# Nanobody substitutions against EthD

The target is the ethyl tert-butyl ether degradation protein EthD from Hydrocarboniphaga effusa.

Target sequence: MTQASQFEIHMFMAVARVARGGRFPVGEHHPMLVLLRQHAGSDHDFDAAEIAVLRGGWTEIDFTKAGTLPPEAAEQTDEPFASCYAEALRDGSSLMVYDTIVEPKPAEKKAQSPEHPH

Starting nanobody, numbered sequentially along the chain: QVQLQESGGGLVQAGGSLRLSCAASGNTAFILSRGWYRQAPGKEREFVASISNNGITKYADSVKGRFTISRDNAKNTVYLQMNSLKPEDTAVYYCAVKMPDPDRGFAGTLYWGQGTQVTVSS

This is the structural model for those sequences.
């Protein structure tokens, strides 16, 4: 009963667009951390991460980085990370969504037309 | 990557107040938390206060009830209001941000400002 865990947590850094209204207005882009419970030593499961984000009511998902959290991550007490980490272990996944927004990629600034003549 | 600009340090008499500011710029989208550490001469750098990306605050026991951390997300700025200052609060105060580093730091890696001196005279 004291065997090491056969699971580990993979963390995916992403930006996604609100598709289902609620906590945030539809159309906002928010950074998030996606925490997935995966079998130890497995490759990052981007398909499962995407499913978790879509299920949360997000779309237009842009993953920027992924990695495997070391065992010491279980000792982290800072919120909201600690609760999200525990939720991922318990439920298989968790989204840690940032309250701040990110701007969509801007259009070419120098290509703006002069004001329309009428 | 991330740049931190601190301001608000100085000399104040015991019982006085100071407000520190730290503006972040550059790669700021994934900052997990922002905060303050301090280091007095000949001592280790110690945690003072932090505020998470969702507004959750933590304080060292030595400053609870006297210091208040707050943030302005639109300005990418964190503040430390320091009231009822004591000579023991004299230190260099460092702004810090915690960034996720999935491969190296489980919850994140700290990035530091250059520090601002706070001196509390008796």
């Amino acid at each position: 009963m004291t065997q090491a865990s056969q699971f580990e947590i993979h963390m995916f850094m992403a930006v996604a667009r609100v598709a289902r209204g609620g906590r945030f207005p539809v159309g906002e882009h928010h950074p998030m951390l996606v925490l997935l419970r995966q079998h130890a030593g497995s490759d990052h499961d981007f398909d499962a991460a995407e499913i978790a984000v879509l299920r949360g009511g997000w779309t237009e998902i842009d993953f920027t980085k992924a990695g495997t959290l070391p065992p010491e991550a279980a000792e982290q007490t800072d919120e909201p990370f600690a609760s999200c980490y525990a939720e991922a272990l318990r439920d298989g996944s968790s989204l840690m969504v940032y309250d701040t927004i990110v701007e969509p990629k801007p259009a070419e600034k120098k290509a703006q037309s002069p004001e329309h003549p009428h | 990557q991330v740049q931190l600009q601190e301001s608000g340090g100085g000399l104040v008499q015991a019982g006085g107040s100071l407000r520190l500011s730290c503006a972040a710029s550059g790669n700021t989208a994934f900052i997990l938390s922002r905060g303050w550490y301090r280091q007095a001469p000949g001592k280790e750098r110690e945690f003072v206060a932090s505020i998470s990306n969702n507004g959750i605050t933590k304080y060292a026991d030595s400053v609870k009830g006297r210091f208040t951390i707050s943030r302005d997300n639109a300005k990418n700025t964190v503040y430390l209001q320091m009231n009822s200052l004591k000579p023991e609060d004299t230190a260099v105060y460092y702004c810090a941000v915690k960034m996720p580093d999935p491969d190296r730091g489980f919850a994140g890696t700290l990035y530091w400002g250059q520090g601002t001196q706070v001196t509390v005279s008796s």

Every structure and binding outcome here is computed, and none has been measured.

## CDR1 and CDR3

Q: What happens when the binder takes F30E in CDR1 and D103S in CDR3?

A: The pair is predicted to be severely damaging, so the starting design remains the baseline. F30 lies against target M13, A14, P31, L33 and Y98, whereas glutamate keeps only M13 and the backbone hydrogen bond to Y98. Binder position 103 hardly reaches the target either way. A charge replacing a ring on this hydrophobic patch is the likelier cause, though the substitutions are not separated.

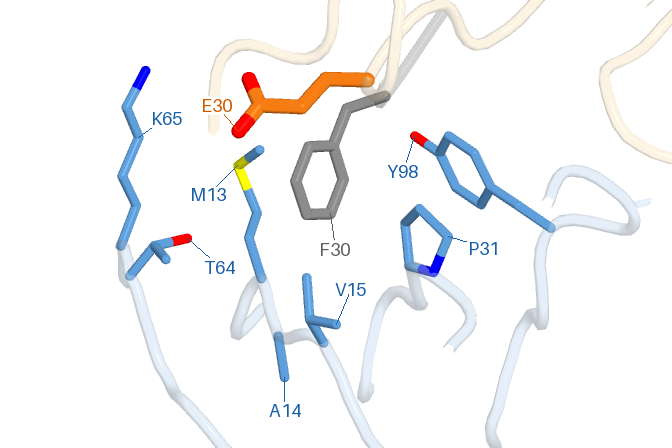
F30E near target M13, P31 and Y98, with the old side chain gray, the new one orange and target residues blue. Throughout, dashed lines are the polar contacts of just the one model drawn; the text counts only contacts that most of the models share.

Q: How does the binder fare with A29R in CDR1 and G108F in CDR3?

A: It comes out ahead in the prediction and becomes the baseline. A29 only grazes the target, but the long arginine reaches target V15, P31 and V102. F108 settles against target Q76 and F81, where glycine makes no lasting contact. Both substitutions cover more surface, and either could contribute.

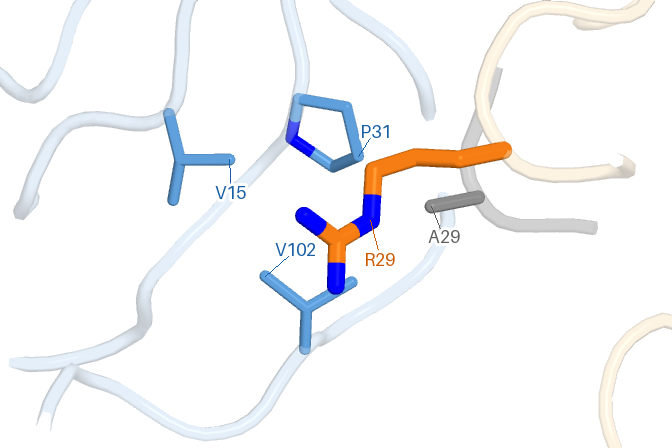
A29R beside target V15, P31 and V102.

Q: What if F108G restores the glycine while R29 stays?

A: The reversal is predicted to be damaging and is dropped. Contact with target Q76 and F81 disappears along with the ring. This step isolates F108, showing that it contributes in the model, probably by covering the target's exposed phenylalanine.

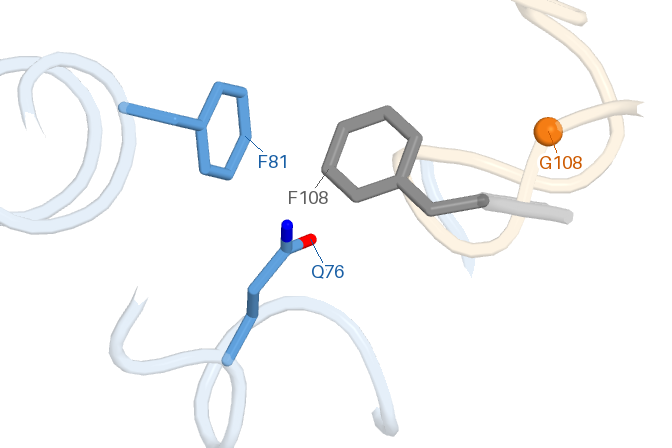
F108G beside target Q76 and F81.

Q: What about F106E, in the same loop?

A: It is predicted to be tolerated, with no gain to carry forward. F106 rests on target M11, M13 and K65 through G67, while glutamate merely brushes P70. That so much packing can go without penalty suggests this ring is dispensable.

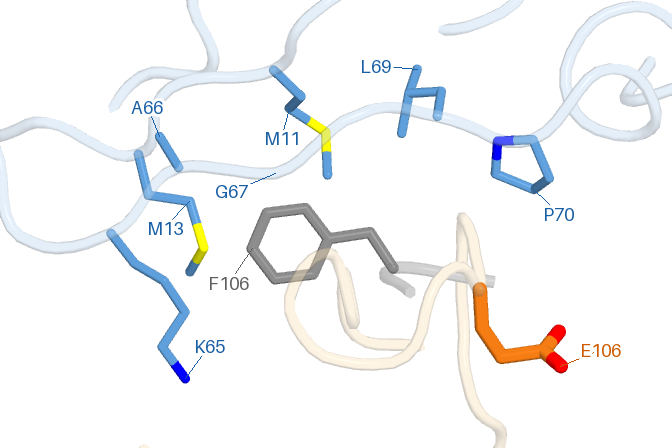
F106E with target M11, M13, K65 through G67 and P70.

Q: How does P102A affect the binder's CDR3?

A: The prediction comes out level, and proline stays. In this baseline P102 leans only on target K65, which alanine still grazes, so there seems little to lose.

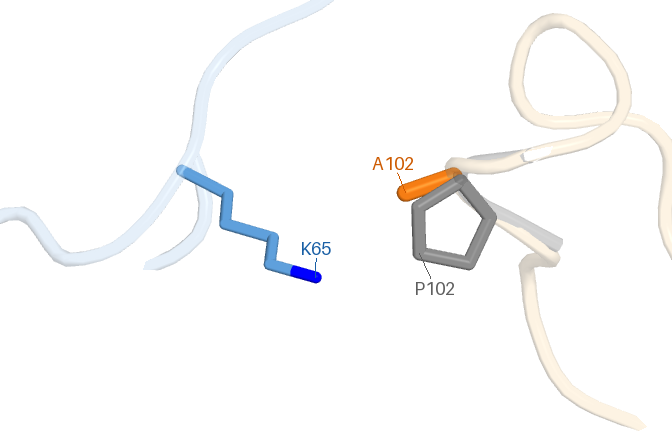
P102A next to target K65.

Q: What does F108T do?

A: Threonine comes out behind in the prediction and is set aside. It forms a hydrogen bond with target Q76, but binder K98 loses its own bond to that residue, and the packing on target F81 goes. A small polar side chain appears to be a poor exchange for the ring.

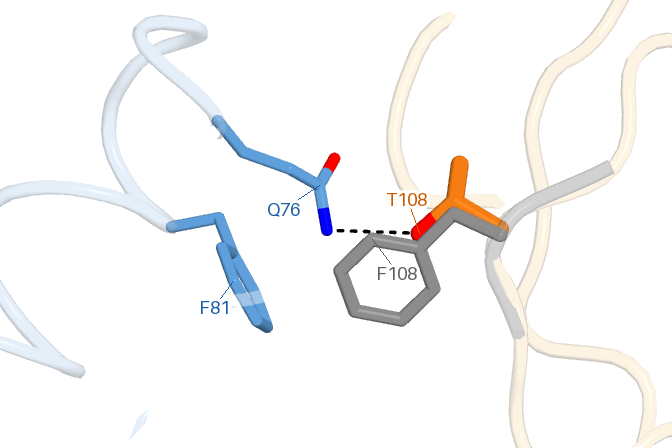
F108T beside target Q76 and F81.

Q: And L32I, in CDR1?

A: It is predicted to be tolerated without improving the baseline, so leucine remains. Isoleucine keeps the contact with target M96 and adds one with D78, while binder K58 loses its salt bridge to D78. Either hydrophobic shape seems to suit the methionine.

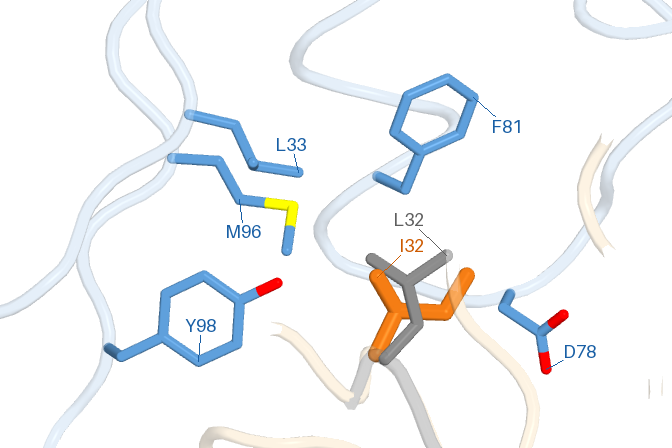
L32I near target D78 and M96.

Q: What happens when L32N is combined with F108L?

A: The combination is predicted to be damaging and is not kept. N32 still touches target M96 and gains a hydrogen bond to Y98, and L108 still meets Q76 and F81, though binder P100 loses target M13. These contacts explain little. A polar group beside methionine or a smaller cover for F81 could be responsible.

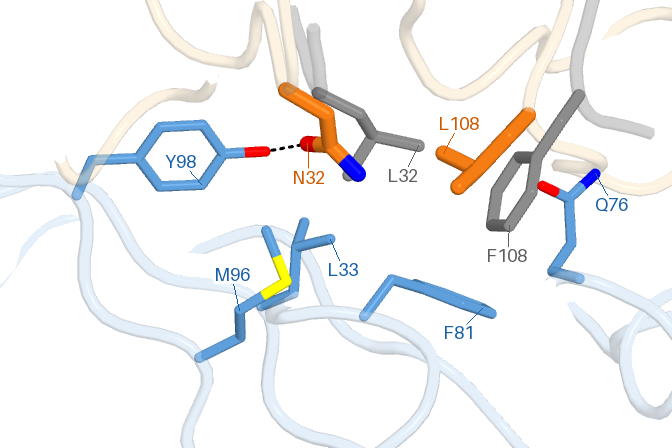
L32N and F108L among target Q76, F81, M96 and Y98.

## CDR2 and its neighboring loops

Q: What follows from S33T in CDR1 together with S52R in CDR2?

A: The pair is predicted to be advantageous and becomes the baseline. R52 hydrogen-bonds to the backbone of target E79, which serine only skims. T33 has no stable contact, where S33 brushes target D78.

The pose also shifts. Binder F30 gains target A14 and V15, and R29 bonds to the backbone of target E103, while binder I56, K58 and N73 lose their contacts with target E79, D78 and T100, respectively. The benefit may come from this reseating, and neither substitution can claim it alone.

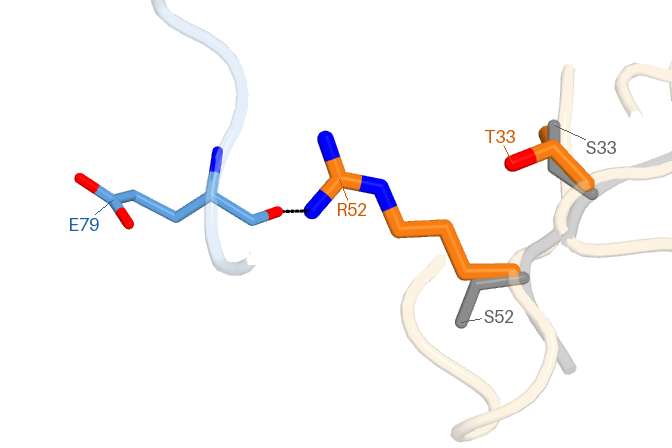
S52R and S33T with target E79, the old binder overlaid on the new pose.

Q: How do F30N and P102A fare together?

A: They come out far behind in the prediction and are discarded. The binder has no reliable placement, so no new contacts can be read. In the baseline, F30 covers the patch around target M13, P31 and Y98, and P102 now lies on target M11, M13, A66 and G67. The earlier tolerance of P102A points toward F30N, but proline has more to lose in this pose.

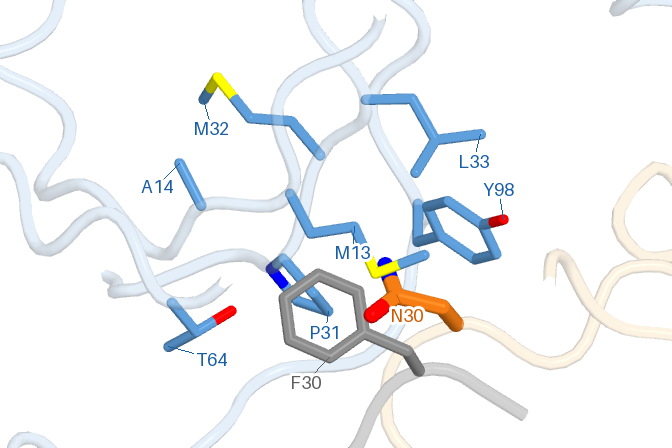
F30N with target M13, P31, L33 and Y98.

Q: What does G105Y do in CDR3?

A: It is predicted to be damaging, and glycine stays. Tyrosine packs against target P70, which glycine barely reaches, but binder F30 loses target V15 and binder D103 loses target K65. The loop may need glycine's flexibility more than an extra contact.

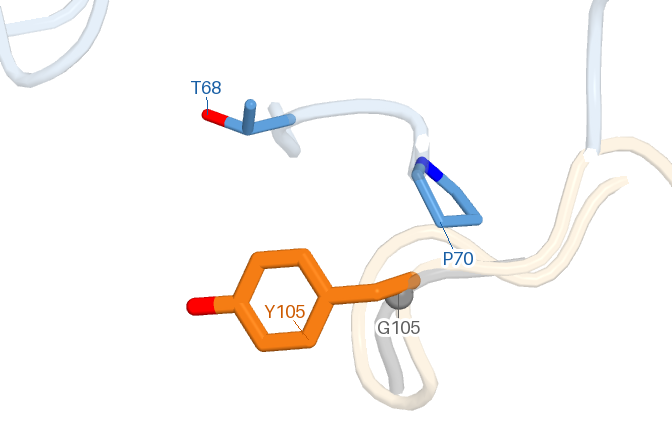
G105Y beside target T68 and P70.

Q: What if the binder takes two phenylalanines, N53F in CDR2 and P102F in CDR3?

A: The design falls far behind in the prediction and is dropped. N53 hydrogen-bonds to the backbone of target D99 and T100 and to the T100 side chain. F53 cannot make those bonds and instead lies against target P80 and M96 through Y98. F102 keeps target M11, M13 and G67, trading A66 for K65. Lost hydrogen bonds are a plausible cause, as is replacing the rigid proline.

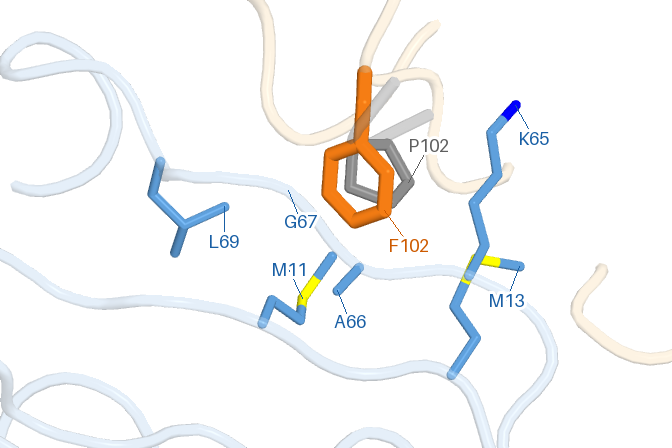
P102F near target M11, M13, K65 and G67.

## The aromatic positions

Q: What comes of F30W with F106E?

A: This pair is predicted to be damaging and is not adopted. Tryptophan keeps most of the F30 contacts, exchanging target V15 for M32, and binder position 106 only grazes target L69 and P70 before and after. Meanwhile, binder N53 loses its packing on target Y98 and its bonds to the D99 backbone and to T100. The cost may therefore arise indirectly, in CDR2.

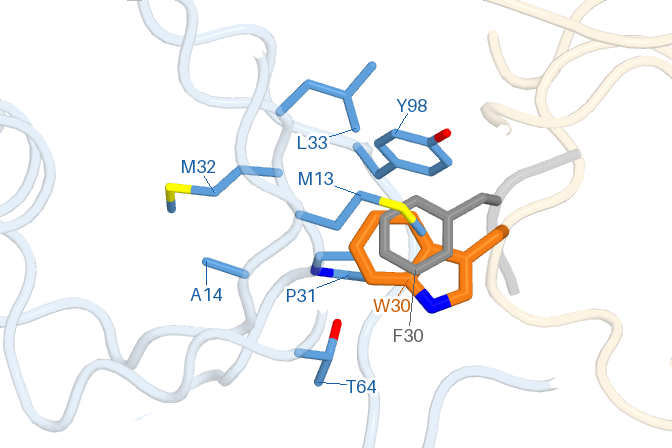
F30W with target M13, P31, M32, L33 and Y98.

Q: And when F30W is paired with A107L?

A: The pair is predicted to be tolerated, and the baseline stands. W30 holds target M13, P31, L33 and Y98, backbone bond included, but gives up A14 and V15. L107 leaves the alanine's place on target F81 for P70, E72, A73 and Q76. The patch seems able to accept a larger ring, although leucine could be offsetting a cost.

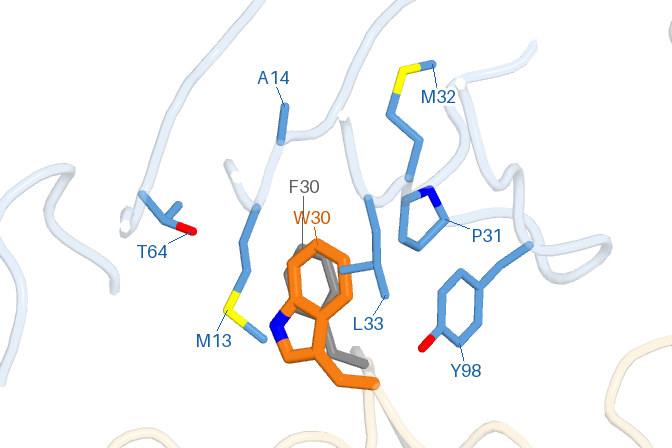
F30W near target M13, P31, L33 and Y98.

Q: What about two leucines, F30L in CDR1 and P100L in CDR3?

A: They are predicted to be severely damaging and are rejected. The model cannot place the binder with confidence. In the baseline, F30 and P100 both press on target M13 and L33, so this step alters one patch from two sides. Leucine is hydrophobic too, which suggests that shape matters at one or both positions.

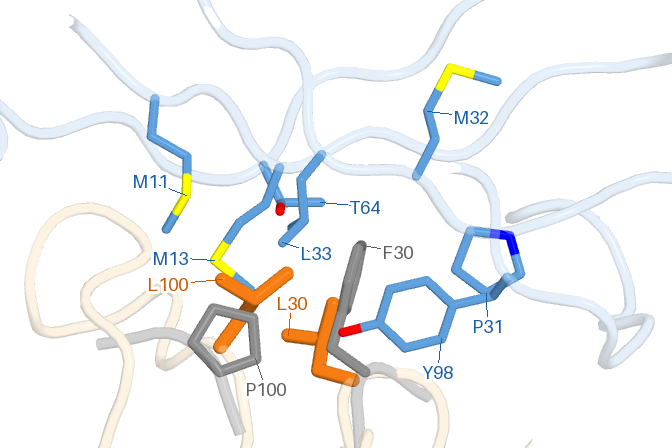
F30L and P100L near target M13, P31 and L33, the variant overlaid on the earlier design's pose.

Q: What happens if R29F and F108R swap an arginine and a phenylalanine?

A: The swap comes out far behind in the prediction and is abandoned, with no dependable pose emerging. In the baseline, R29 touches target V102 and bonds to the E103 backbone, while F108 rests on target L33 and F81. Phenylalanine's side chain cannot donate that bond, and arginine brings charge to a hydrophobic site. Either mismatch could matter.

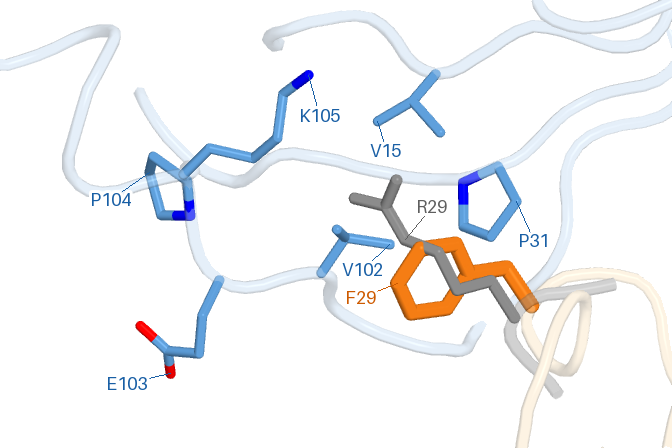
R29F near target V102 and E103.

## CDR2 and CDR3

Q: How does N53S fare alongside F108L?

A: The pair is predicted to be heavily damaging and is not retained. Serine still touches target Y98 but loses the bonds to D99 and T100. L108 keeps target F81 and exchanges L33 for Q76, and the pose shifts. Serine may be too short for the target loop, but F108L appears in an earlier unfavorable pair and may share the blame.

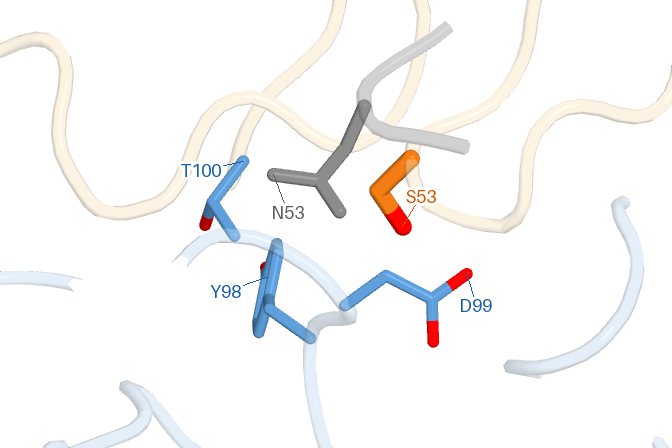
N53S beside target Y98, D99 and T100.

Q: What does N53D do by itself?

A: It is predicted to be advantageous and becomes the baseline. Aspartate, almost the same shape as asparagine, keeps the packing on target Y98 and the bond to the D99 backbone, and binder R52 gains target P80. Yet the T100 contacts go, and the new negative charge sits close to that of target D99. The contacts do not readily explain the gain.

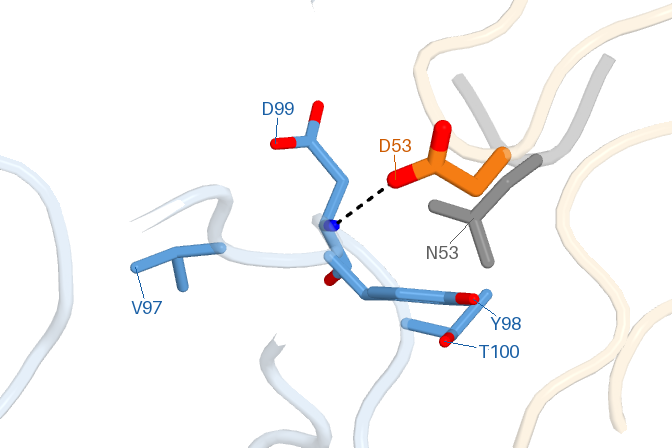
N53D beside target Y98, D99 and T100.

Q: What is the effect of I31G in CDR1 with A107S in CDR3?

A: The pair comes out behind in the prediction and is left out. Binder position 31 scarcely meets target Y98 in either form, but serine loses the alanine's contact with target F81. Binder P102 also leaves target M11, M13 and A66, as F106 moves onto the methionines. A rearranged CDR3 or a more flexible CDR1 could account for the loss.

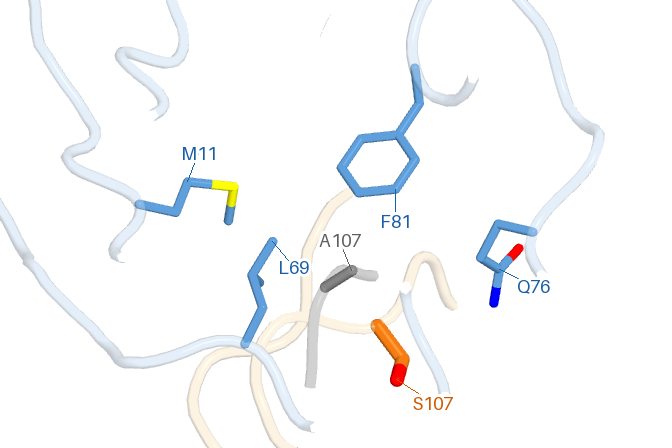
A107S near target Q76 and F81.

## The whole interface

The best design carries A29R, S33T, S52R, N53D and G108F. It comes out far ahead of the start in the prediction, with a confidently modelled interface.

Its sequence is: QVQLQESGGGLVQAGGSLRLSCAASGNTRFILTRGWYRQAPGKEREFVASIRDNGITKYADSVKGRFTISRDNAKNTVYLQMNSLKPEDTAVYYCAVKMPDPDRGFAFTLYWGQGTQVTVSS

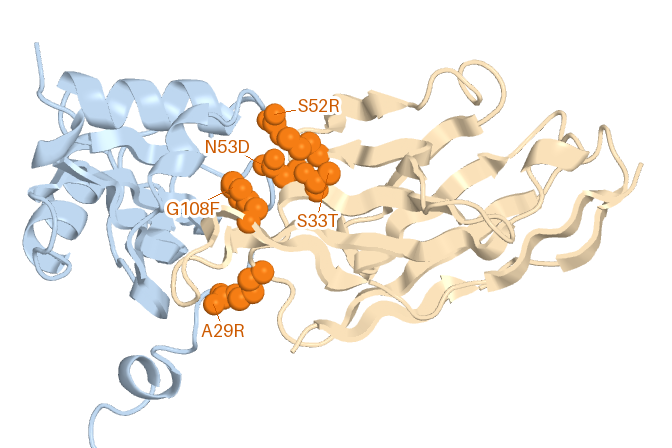
The final complex, with the target pale blue, the binder pale orange and side chains that differ from the start as orange spheres.

The predictions favor an aromatic residue at binder position 30, covering the patch around target M13, P31 and L33 and making a backbone hydrogen bond to Y98. Phenylalanine is the best supported, with tryptophan tolerated in one pairing. They also favor phenylalanine at binder position 108, against target L33 and F81. Binder P100, P102 and A107 add compact hydrophobic contacts, and position 32 accepts leucine or isoleucine beside target M96.

Around these, the favored design is polar. Binder D53 bonds to the backbone of target D99, while binder K98 and D103 form salt bridges with target D78 and K65. Binder R29 reaches target V102 and E103, and R52 reaches target P80, though each arginine enters as part of a pair.

The predictions argue against glycine or threonine at binder position 108 and tyrosine at 105. With less certainty, since the evidence comes from pairs, they discourage nonaromatic residues at 30 and serine or phenylalanine at 53. On this target, a new contact appears useful only when the existing hydrophobic packing and backbone hydrogen bonds largely survive it.